# Side-chain substitutions at the interface of a nanobody and YczG

A glutamate in a loop of YczG, an HTH-type transcriptional regulator from Actinomycetes, marks a binding site otherwise rich in alanine and leucine. The binder is a nanobody (VHH), and both chains are numbered sequentially rather than by an antibody scheme. Every structure and outcome described here is computed, not measured.

Target sequence: MSDDRHPATEDLRLRKVLAALADPVRLTMVRALAALDESPCVELHHTAGLTISQPTFSHHQKVLREAGILRERVHGAQRIISLRTEDLDACFPGLLKAVLATPEDLV

Starting nanobody: EVQLVESGGGLVQPGRSLTLSCAASGSIDALSRAGWYRQAPGKQRELVAAISDWATFYADSVKGRFTISRDNAKNSIYLQMNSLRPEDTALYYCARLDSRGGSPDYWGQGTQVTVSS

Structure prediction before any mutation:
């Protein structure tokens, strides 16, 4: 069963992934998820220390989701988000690791 | 059953350093995904730093001053805290992160850090 809100792995494109990662808020979200494995959506906003509005945060989630970087699932009353690390590594070997290995002062 | 034991807390002057340690028992790789949290009096517990096989993450308030590390052979994680400030005063907890639901599933008892002149 496909989920229209998430691109299929074969539809991932490098340009879209790179464009989605080229934002300091989205990089913070990706780094947080990589360290935490997964997070309830509302908790990620708080945990990542972002001072942006909820609509702006939701926009960043959508950009990451549509690029194929994150996945959402429902668990009880919560939306849980995580990185599609295996899909990204299969399509773009080493890309995510290189992004995450970047020192904080160069981000 | 996983057990987590923190150590290394204490009373220090502002600008000084401390290293917290957390040793896990009861499961191999119990701290493969783990974090340090803290709770100041009257406040909610907050994430300070997290570590996984993919990345480390730090709260904005501690970036550049704190470093999380992991020693898999000792089944331990550490928090090096430099340039300590009074606002870092809190009870610090080690936690194992469970991927299901995105919340910690095991907590230590906590170790007190007090930064005061």
């Amino acid at each position: 069963m496909s989920d229209d809100r998430h691109p299929a792995t074969e539809d991932l494109r490098l340009r879209k992934v790179l464009a989605a990662l080229a934002d300091p808020v989205r990089l913070t979200m990706v780094r947080a998820l990589a360290a935490l494995d997964e997070s309830p959506c509302v908790e990620l906003h708080h945990t990542a220390g972002l001072t942006i509005s909820q609509p702006t945060f939701s926009h960043h989630q959508k950009v990451l989701r549509e690029a194929g970087i994150l996945r959402e699932r429902v668990h009880g009353a919560q939306r849980i988000i995580s990185l599609r690390t295996e899909d990204l590594d299969a399509c773009f070997p080493g890309l995510l690791k290189a992004v995450l290995a970047t020192p904080e002062d160069l981000v | 059953e996983v057990q987590l034991v923190e150590s290394g807390g204490g009373l220090v002057q502002p600008g000084r350093s401390l290293t917290l340690s957390c040793a896990a028992s009861g499961s191999i790789d119990a701290l493969s995904r783990a974090g340090w949290y803290r709770q100041a009096p009257g406040k909610q517990r907050e994430l300070v730093a997290a570590i996984s096989d993919w990345a480390t993450f730090y709260a904005d308030s501690v970036k550049g001053r704190f470093t999380i590390s992991r020693d898999n052979a000792k089944n331990s994680i550490y928090l090096q805290m430099n340039s300590l400030r009074p606002e870092d005063t809190a009870l610090y907890y080690c936690a194992r992160l469970d991927s299901r639901g995105g919340s910690p599933d095991y907590w230590g008892q906590g170790t007190q850090v007090t930064v005061s002149s």

In the starting model, the CDR3 backbone at Gly101 and Gly102 hydrogen-bonds to that glutamate, target Glu38. Arg33 of CDR1 forms a salt bridge with target Asp37, while CDR2 lies across the helical surface around target Ala34 and Leu100. Each mutant is made from, and compared with, the working design, the best sequence so far.

## Ser99→Gly/Gly101→Phe

Ser99→Gly/Gly101→Phe is predicted to stabilize the complex, and this mutant becomes the working design. Binder Gly101 offers only a backbone hydrogen bond, whereas phenylalanine rests against target Glu38, Pro40, His75 and Ile80. Binder position 99 gives up marginal contact with target Asp37 and Glu38. Burial of the ring is a plausible explanation, although the two substitutions are not separated here.

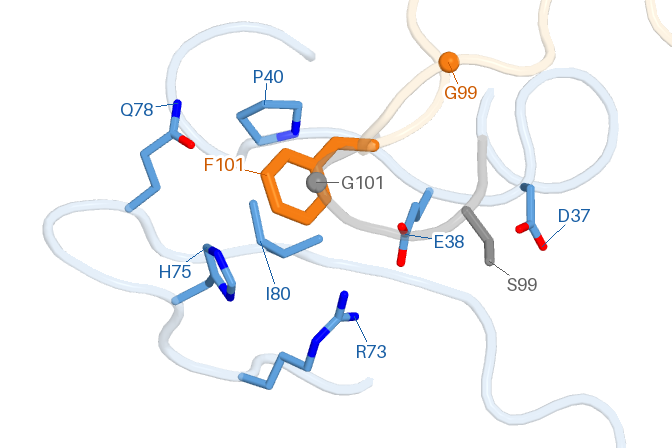
Gly101→Phe and Ser99→Gly, with old side chains in gray, new ones in orange and target residues, including Glu38, Pro40, His75 and Ile80, in blue. These views use one predicted model apiece and draw its polar contacts as dashes; a bond that most other predictions lack is treated as absent in the text.

## Phe101→Gln

Phe101→Gln is predicted to destabilize the complex and is not kept. Glutamine still reaches target Pro40 and Ile80, and hydrogen-bonds to His75 and, through its backbone, to Glu38. These polar contacts apparently do not make up for the loss of a broad aromatic face.

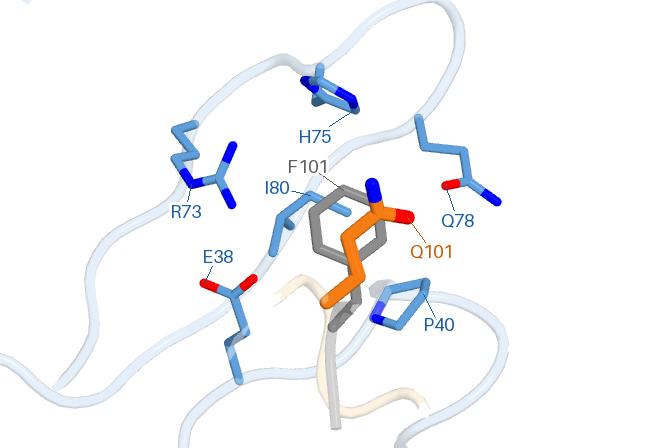
Phe101→Gln beside target Glu38, Pro40, His75 and Ile80.

## Trp54→Leu/Phe101→Arg

The prediction for Trp54→Leu/Phe101→Arg is a less stable complex, so the working design stands. Arginine makes a backbone hydrogen bond to target Glu38 but loses the packing against Pro40, His75 and Ile80. Leucine meets target Ala34, replacing a tryptophan that only grazes target Leu100 in the current model. Either substitution could contribute.

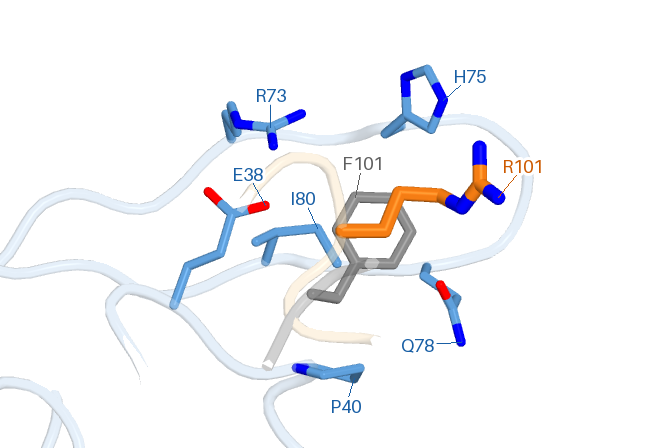
Phe101→Arg with target Glu38, Pro40, Arg73, His75 and Ile80.

## Ala50→Leu

Ala50→Leu leaves predicted stability about the same and is not adopted. Leucine firms up the alanine's faint contact with target Ala35 and Leu36, but binder Arg33 loses its own contact with Ala35. The gain and loss may cancel.

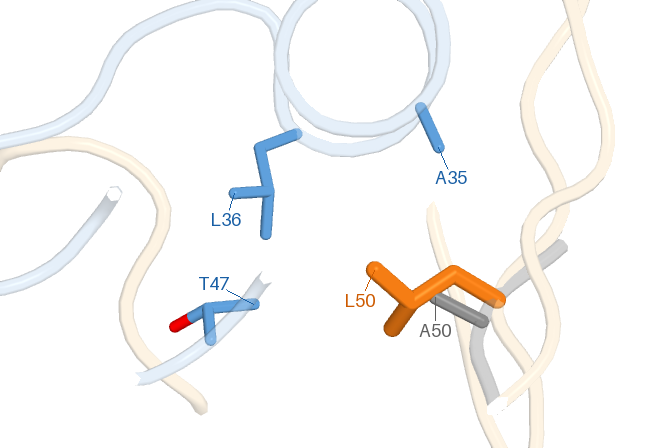
Ala50→Leu near target Ala35, Leu36 and Thr47.

## Ser52→Leu/Leu97→Val

Ser52→Leu/Leu97→Val is predicted to destabilize the complex greatly and is discarded. In the working design, binder Ser52 hydrogen-bonds to the backbone of target Ala34 and sits against Ala35, while binder Leu97 scarcely reaches target Leu36. The mutant cannot be placed reliably, so a lost hydrogen bond and crowding at position 52 remain conjecture.

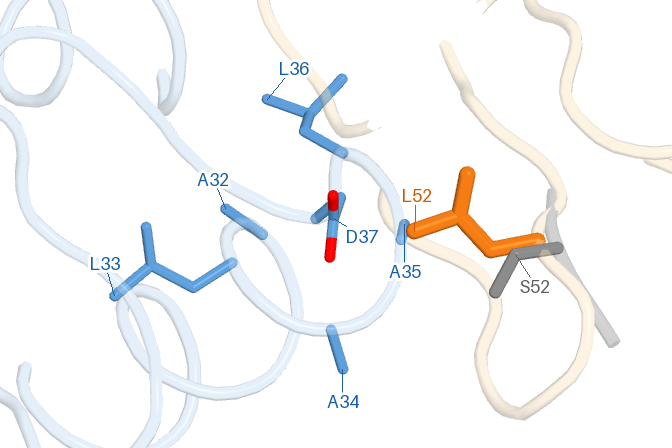
Ser52→Leu laid onto the earlier design's pose, beside target Ala34, Ala35 and Leu36.

## Arg33→Phe/Arg100→Tyr

A large predicted destabilization follows Arg33→Phe/Arg100→Tyr, and both arginines stay. Binder Arg33 lies along target Ala35, Leu36 and Asp37, and binder Arg100 hydrogen-bonds to target His75. Removing positive charge near an acidic loop may be costly, but the mutant has no dependable binding geometry to confirm this.

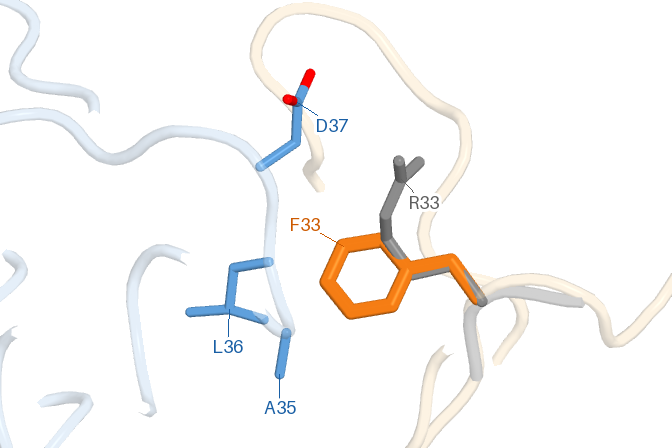
Arg33→Phe superimposed on the earlier design's pose, with target Ala35, Leu36 and Asp37.

## Arg33→Asn/Phe101→Asn

Arg33→Asn/Phe101→Asn is predicted to leave stability essentially unchanged, and the working design is retained. Binder Asn33 exchanges the arginine's packing for a hydrogen bond to the backbone of target Ala35. Binder Asn101 loses target Pro40 and Ile80 but hydrogen-bonds to Glu38 and His75. Binder Ala55 and Leu97 also gain contact with target Ala35 and Leu36, respectively, which may help offset the missing ring.

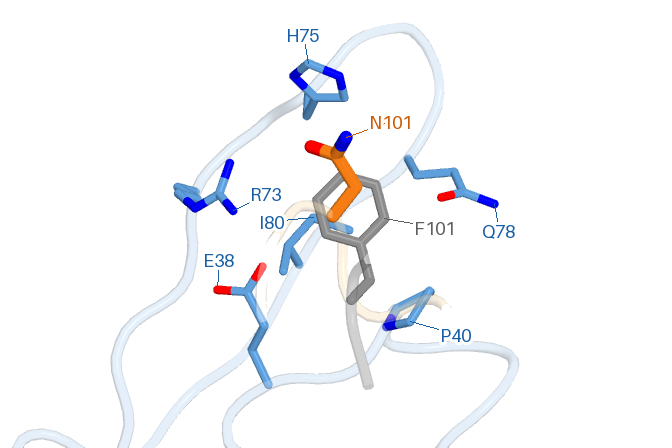
Phe101→Asn among target Glu38, Pro40, His75 and Ile80.

## Ile28→Thr/Phe101→Gly

Together, Ile28→Thr/Phe101→Gly are predicted to destabilize the complex, and neither is kept. Binder position 28 has no persistent target contact with either side chain. Glycine at 101 recovers the backbone bond to target Glu38 but leaves Pro40, His75 and Ile80 uncovered. Since binder Gly99 is still present, the result suggests that the phenylalanine matters to the earlier gain.

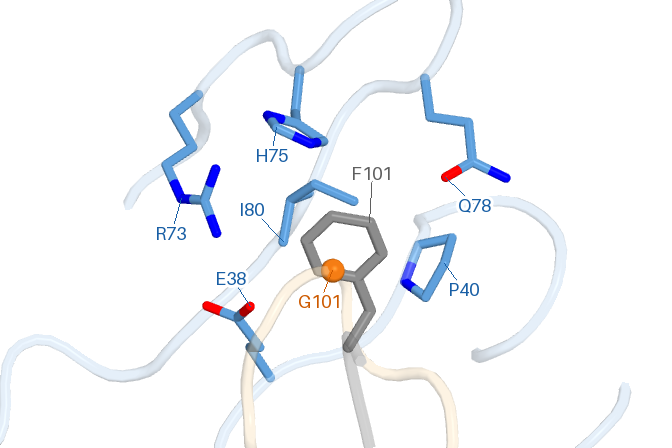
Phe101→Gly facing target Glu38, Pro40, His75 and Ile80.

## Ser103→Arg

Ser103→Arg is predicted to stabilize the complex and joins the working design. The serine makes no lasting contact with the target, whereas arginine forms a salt bridge with target Glu43. Its length and positive charge probably let CDR3 engage a carboxylate that serine cannot reach.

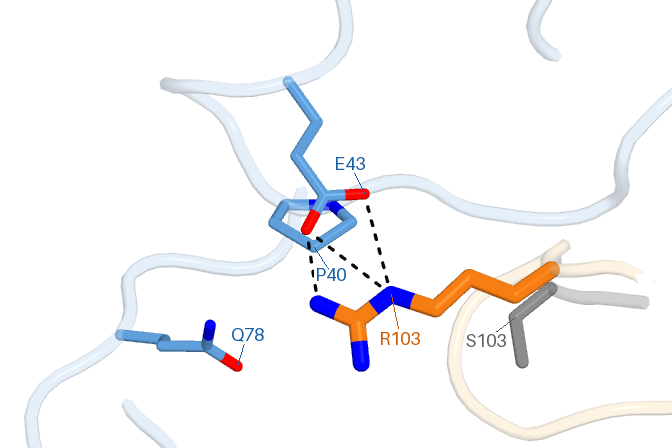
Ser103→Arg with target Pro40, Glu43 and Gln78.

## Phe101→Asn

Made alone, Phe101→Asn is predicted to destabilize the complex, so phenylalanine remains. Asparagine keeps contact with target Pro40 and adds a backbone bond to Glu38, but loses His75 and Ile80. Its earlier neutral result may therefore depend on the accompanying binder Asn33 or on the different background.

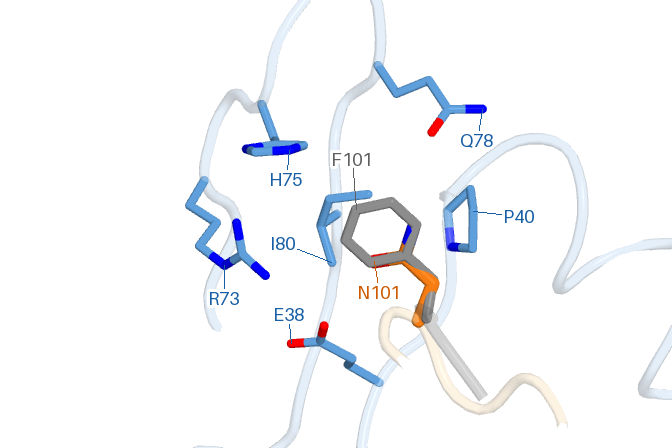
Phe101→Asn next to target Glu38, Pro40, His75 and Ile80.

## Ala50→Asp/Phe101→Leu

With Ala50→Asp/Phe101→Leu, the complex is predicted to be far less stable, and the mutant is set aside. No trustworthy arrangement of the chains emerges. Aspartate would bring a charge close to nonpolar target Ala35, and leucine may cover target Pro40, His75 and Ile80 less well than the ring, but their effects cannot be separated.

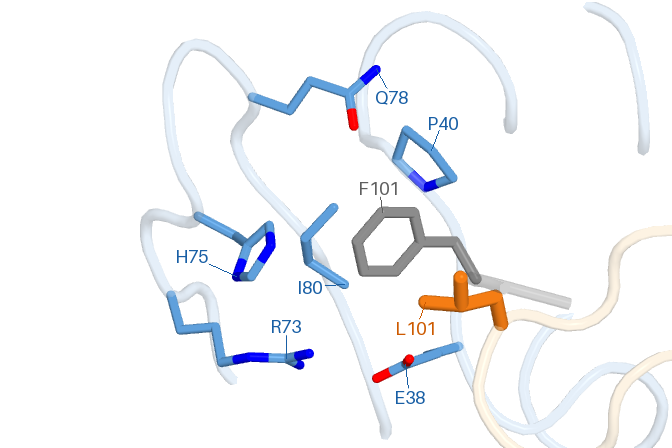
Phe101→Leu laid onto the earlier design's pose, near target Pro40, His75 and Ile80.

## Trp54→Tyr/Tyr58→Arg

Trp54→Tyr/Tyr58→Arg is predicted to destabilize the complex and is not carried forward. Binder Trp54 now nestles against target Thr85, Leu96 and Leu100, while the smaller tyrosine only brushes Ala34 and Leu100. Binder Arg58 preserves contact with target Glu104 and adds a salt bridge to it, which seems insufficient to repay the lost packing.

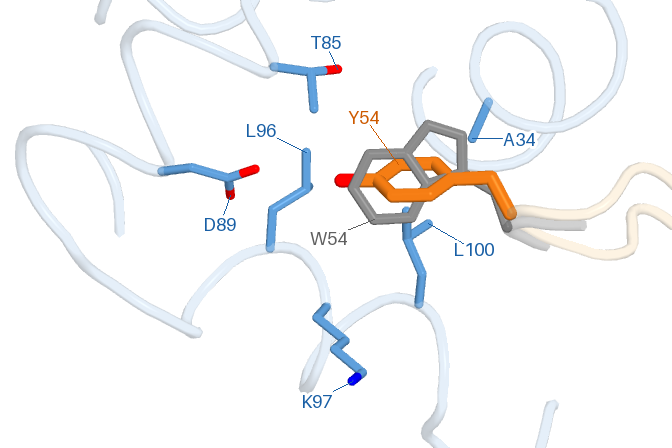
Trp54→Tyr beside target Ala34, Thr85, Leu96 and Leu100.

## Arg33→Ile/Trp54→Arg

For Arg33→Ile/Trp54→Arg, the predicted destabilization is large, and the working design stands. Isoleucine retains target Asp37 but loses Leu36 and Ala35, including the hydrogen bond to the latter's backbone. Binder Arg54 makes polar contacts with target Asp37 and Thr85 and leaves Leu96 and Leu100. A charged group is probably a poor replacement for an indole against these leucines, though both substitutions remove contacts.

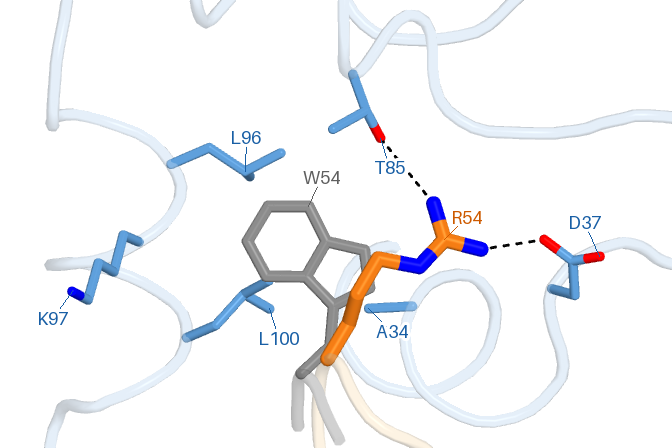
Trp54→Arg with target Asp37, Thr85, Leu96 and Leu100.

## Thr56→Trp/Phe101→Asn

Thr56→Trp/Phe101→Asn is predicted to destabilize the complex severely and is dropped. Binder Thr56 lightly touches target Arg31, whereas tryptophan reaches target Ala101. Binder Asn101 loses target His75, and binder Ser52 and Ala55 lose their packing against target Ala35 and Leu100, respectively. The penalty exceeds that of asparagine alone, suggesting that the added bulk disturbs the seating of CDR2.

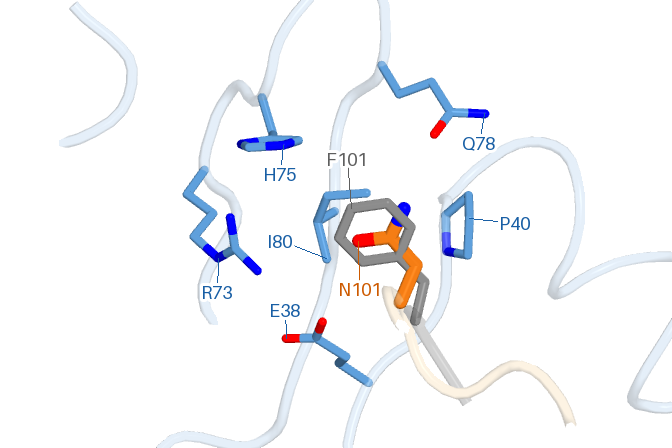
Phe101→Asn shown with target Glu38, Pro40, His75 and Ile80.

## Asp53→Ser/Leu97→Ile

Asp53→Ser/Leu97→Ile is predicted to stabilize the complex, and both substitutions enter the working design. Isoleucine settles against target Leu36, which leucine hardly reaches. Binder Arg33 gains a hydrogen bond to the backbone of target Ala34, and the backbone of binder Phe101 gains one to target Glu38. Position 53 makes no consistent contact before or after, but removing its charge could help indirectly, so neither substitution can take sole credit.

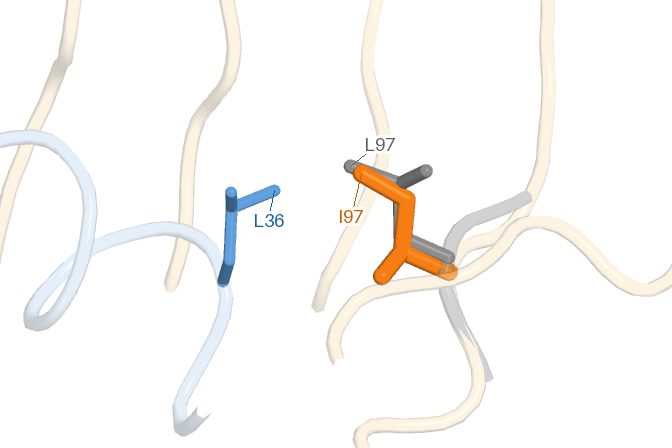
Leu97→Ile beside target Leu36.

## Ala50→Trp/Arg103→Thr

Predicted stability falls sharply with Ala50→Trp/Arg103→Thr, which is not kept. The mutant's placement is too uncertain for contacts to be read. Threonine cannot reproduce the salt bridge to target Glu43, and tryptophan may overfill the space beside target Ala35 and Leu36 that accommodates alanine or leucine.

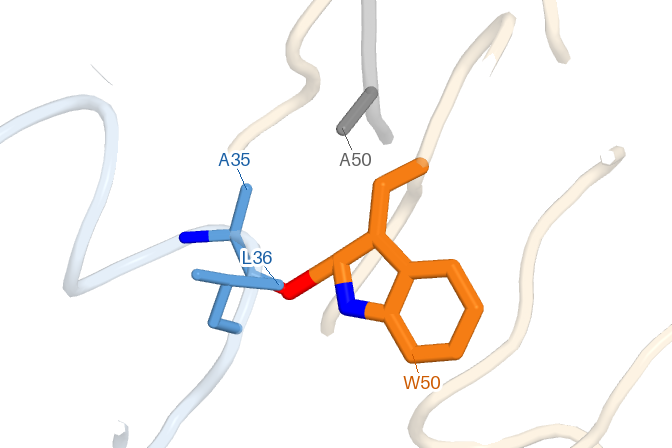
Ala50→Trp superimposed on the earlier design's pose, with target Ala35 and Leu36.

## Gly102→Pro

Gly102→Pro is predicted to destabilize the complex greatly, so glycine stays. Its main-chain hydrogen bond with the backbone of target Glu38 gives way to a proline contact with target His75. Binder Arg103 also loses its salt bridge to target Glu43, and binder Lys63 its hydrogen bond to target Thr28. Proline lacks an amide hydrogen and restricts the backbone, so it probably both breaks the pairing and reshapes the loop.

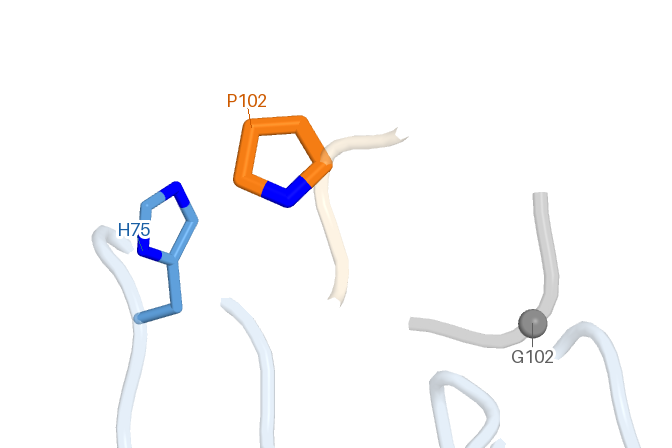
Gly102→Pro near target His75, with the old binder laid onto the new pose.

## The final design and what YczG asks of a binder

The best design overall carries Asp53→Ser/Leu97→Ile/Ser99→Gly/Gly101→Phe/Ser103→Arg. It is predicted to form a far more stable complex than the starting nanobody, and its interface is modelled with confidence.

Final nanobody: EVQLVESGGGLVQPGRSLTLSCAASGSIDALSRAGWYRQAPGKQRELVAAISSWATFYADSVKGRFTISRDNAKNSIYLQMNSLRPEDTALYYCARIDGRFGRPDYWGQGTQVTVSS

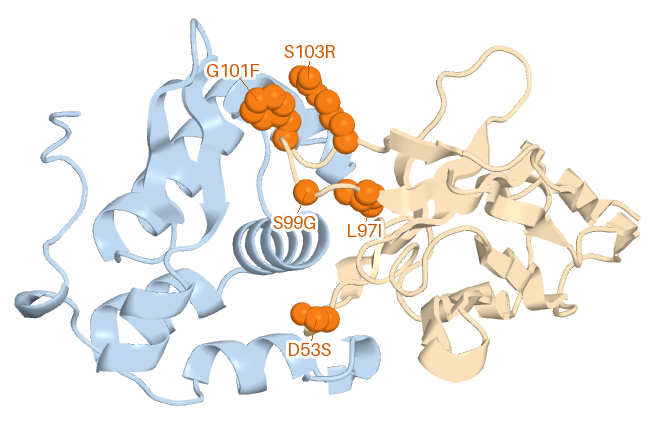
The whole final complex, with the target in pale blue, the binder in pale orange and side chains that differ from the start as orange spheres.

In CDR3, the predictions favor phenylalanine at 101 to cover target Pro40, His75 and Ile80, glycine at 102 to pair with the backbone of target Glu38, and arginine at 103 to reach target Glu43. Single substitutions support each of these preferences.

Elsewhere the evidence comes mostly from paired substitutions and is less certain. The models favor tryptophan at binder position 54 against target Leu96 and Leu100, a small hydrogen-bonding serine at 52, and isoleucine at 97 against target Leu36, accompanied by serine at binder position 53. Binder position 33 appears to suit a side chain able to hydrogen-bond to the target backbone near Ala35, with arginine retained and asparagine a possible alternative.

The predictions disfavor proline at binder position 102 and, in most settings, polar replacements for the ring at 101. They also caution against aspartate or tryptophan at 50, bulk at 52 or 56, and nonpolar residues at 33. In these models, a new polar contact helps when it adds to existing packing, but seldom compensates for removing an aromatic side chain.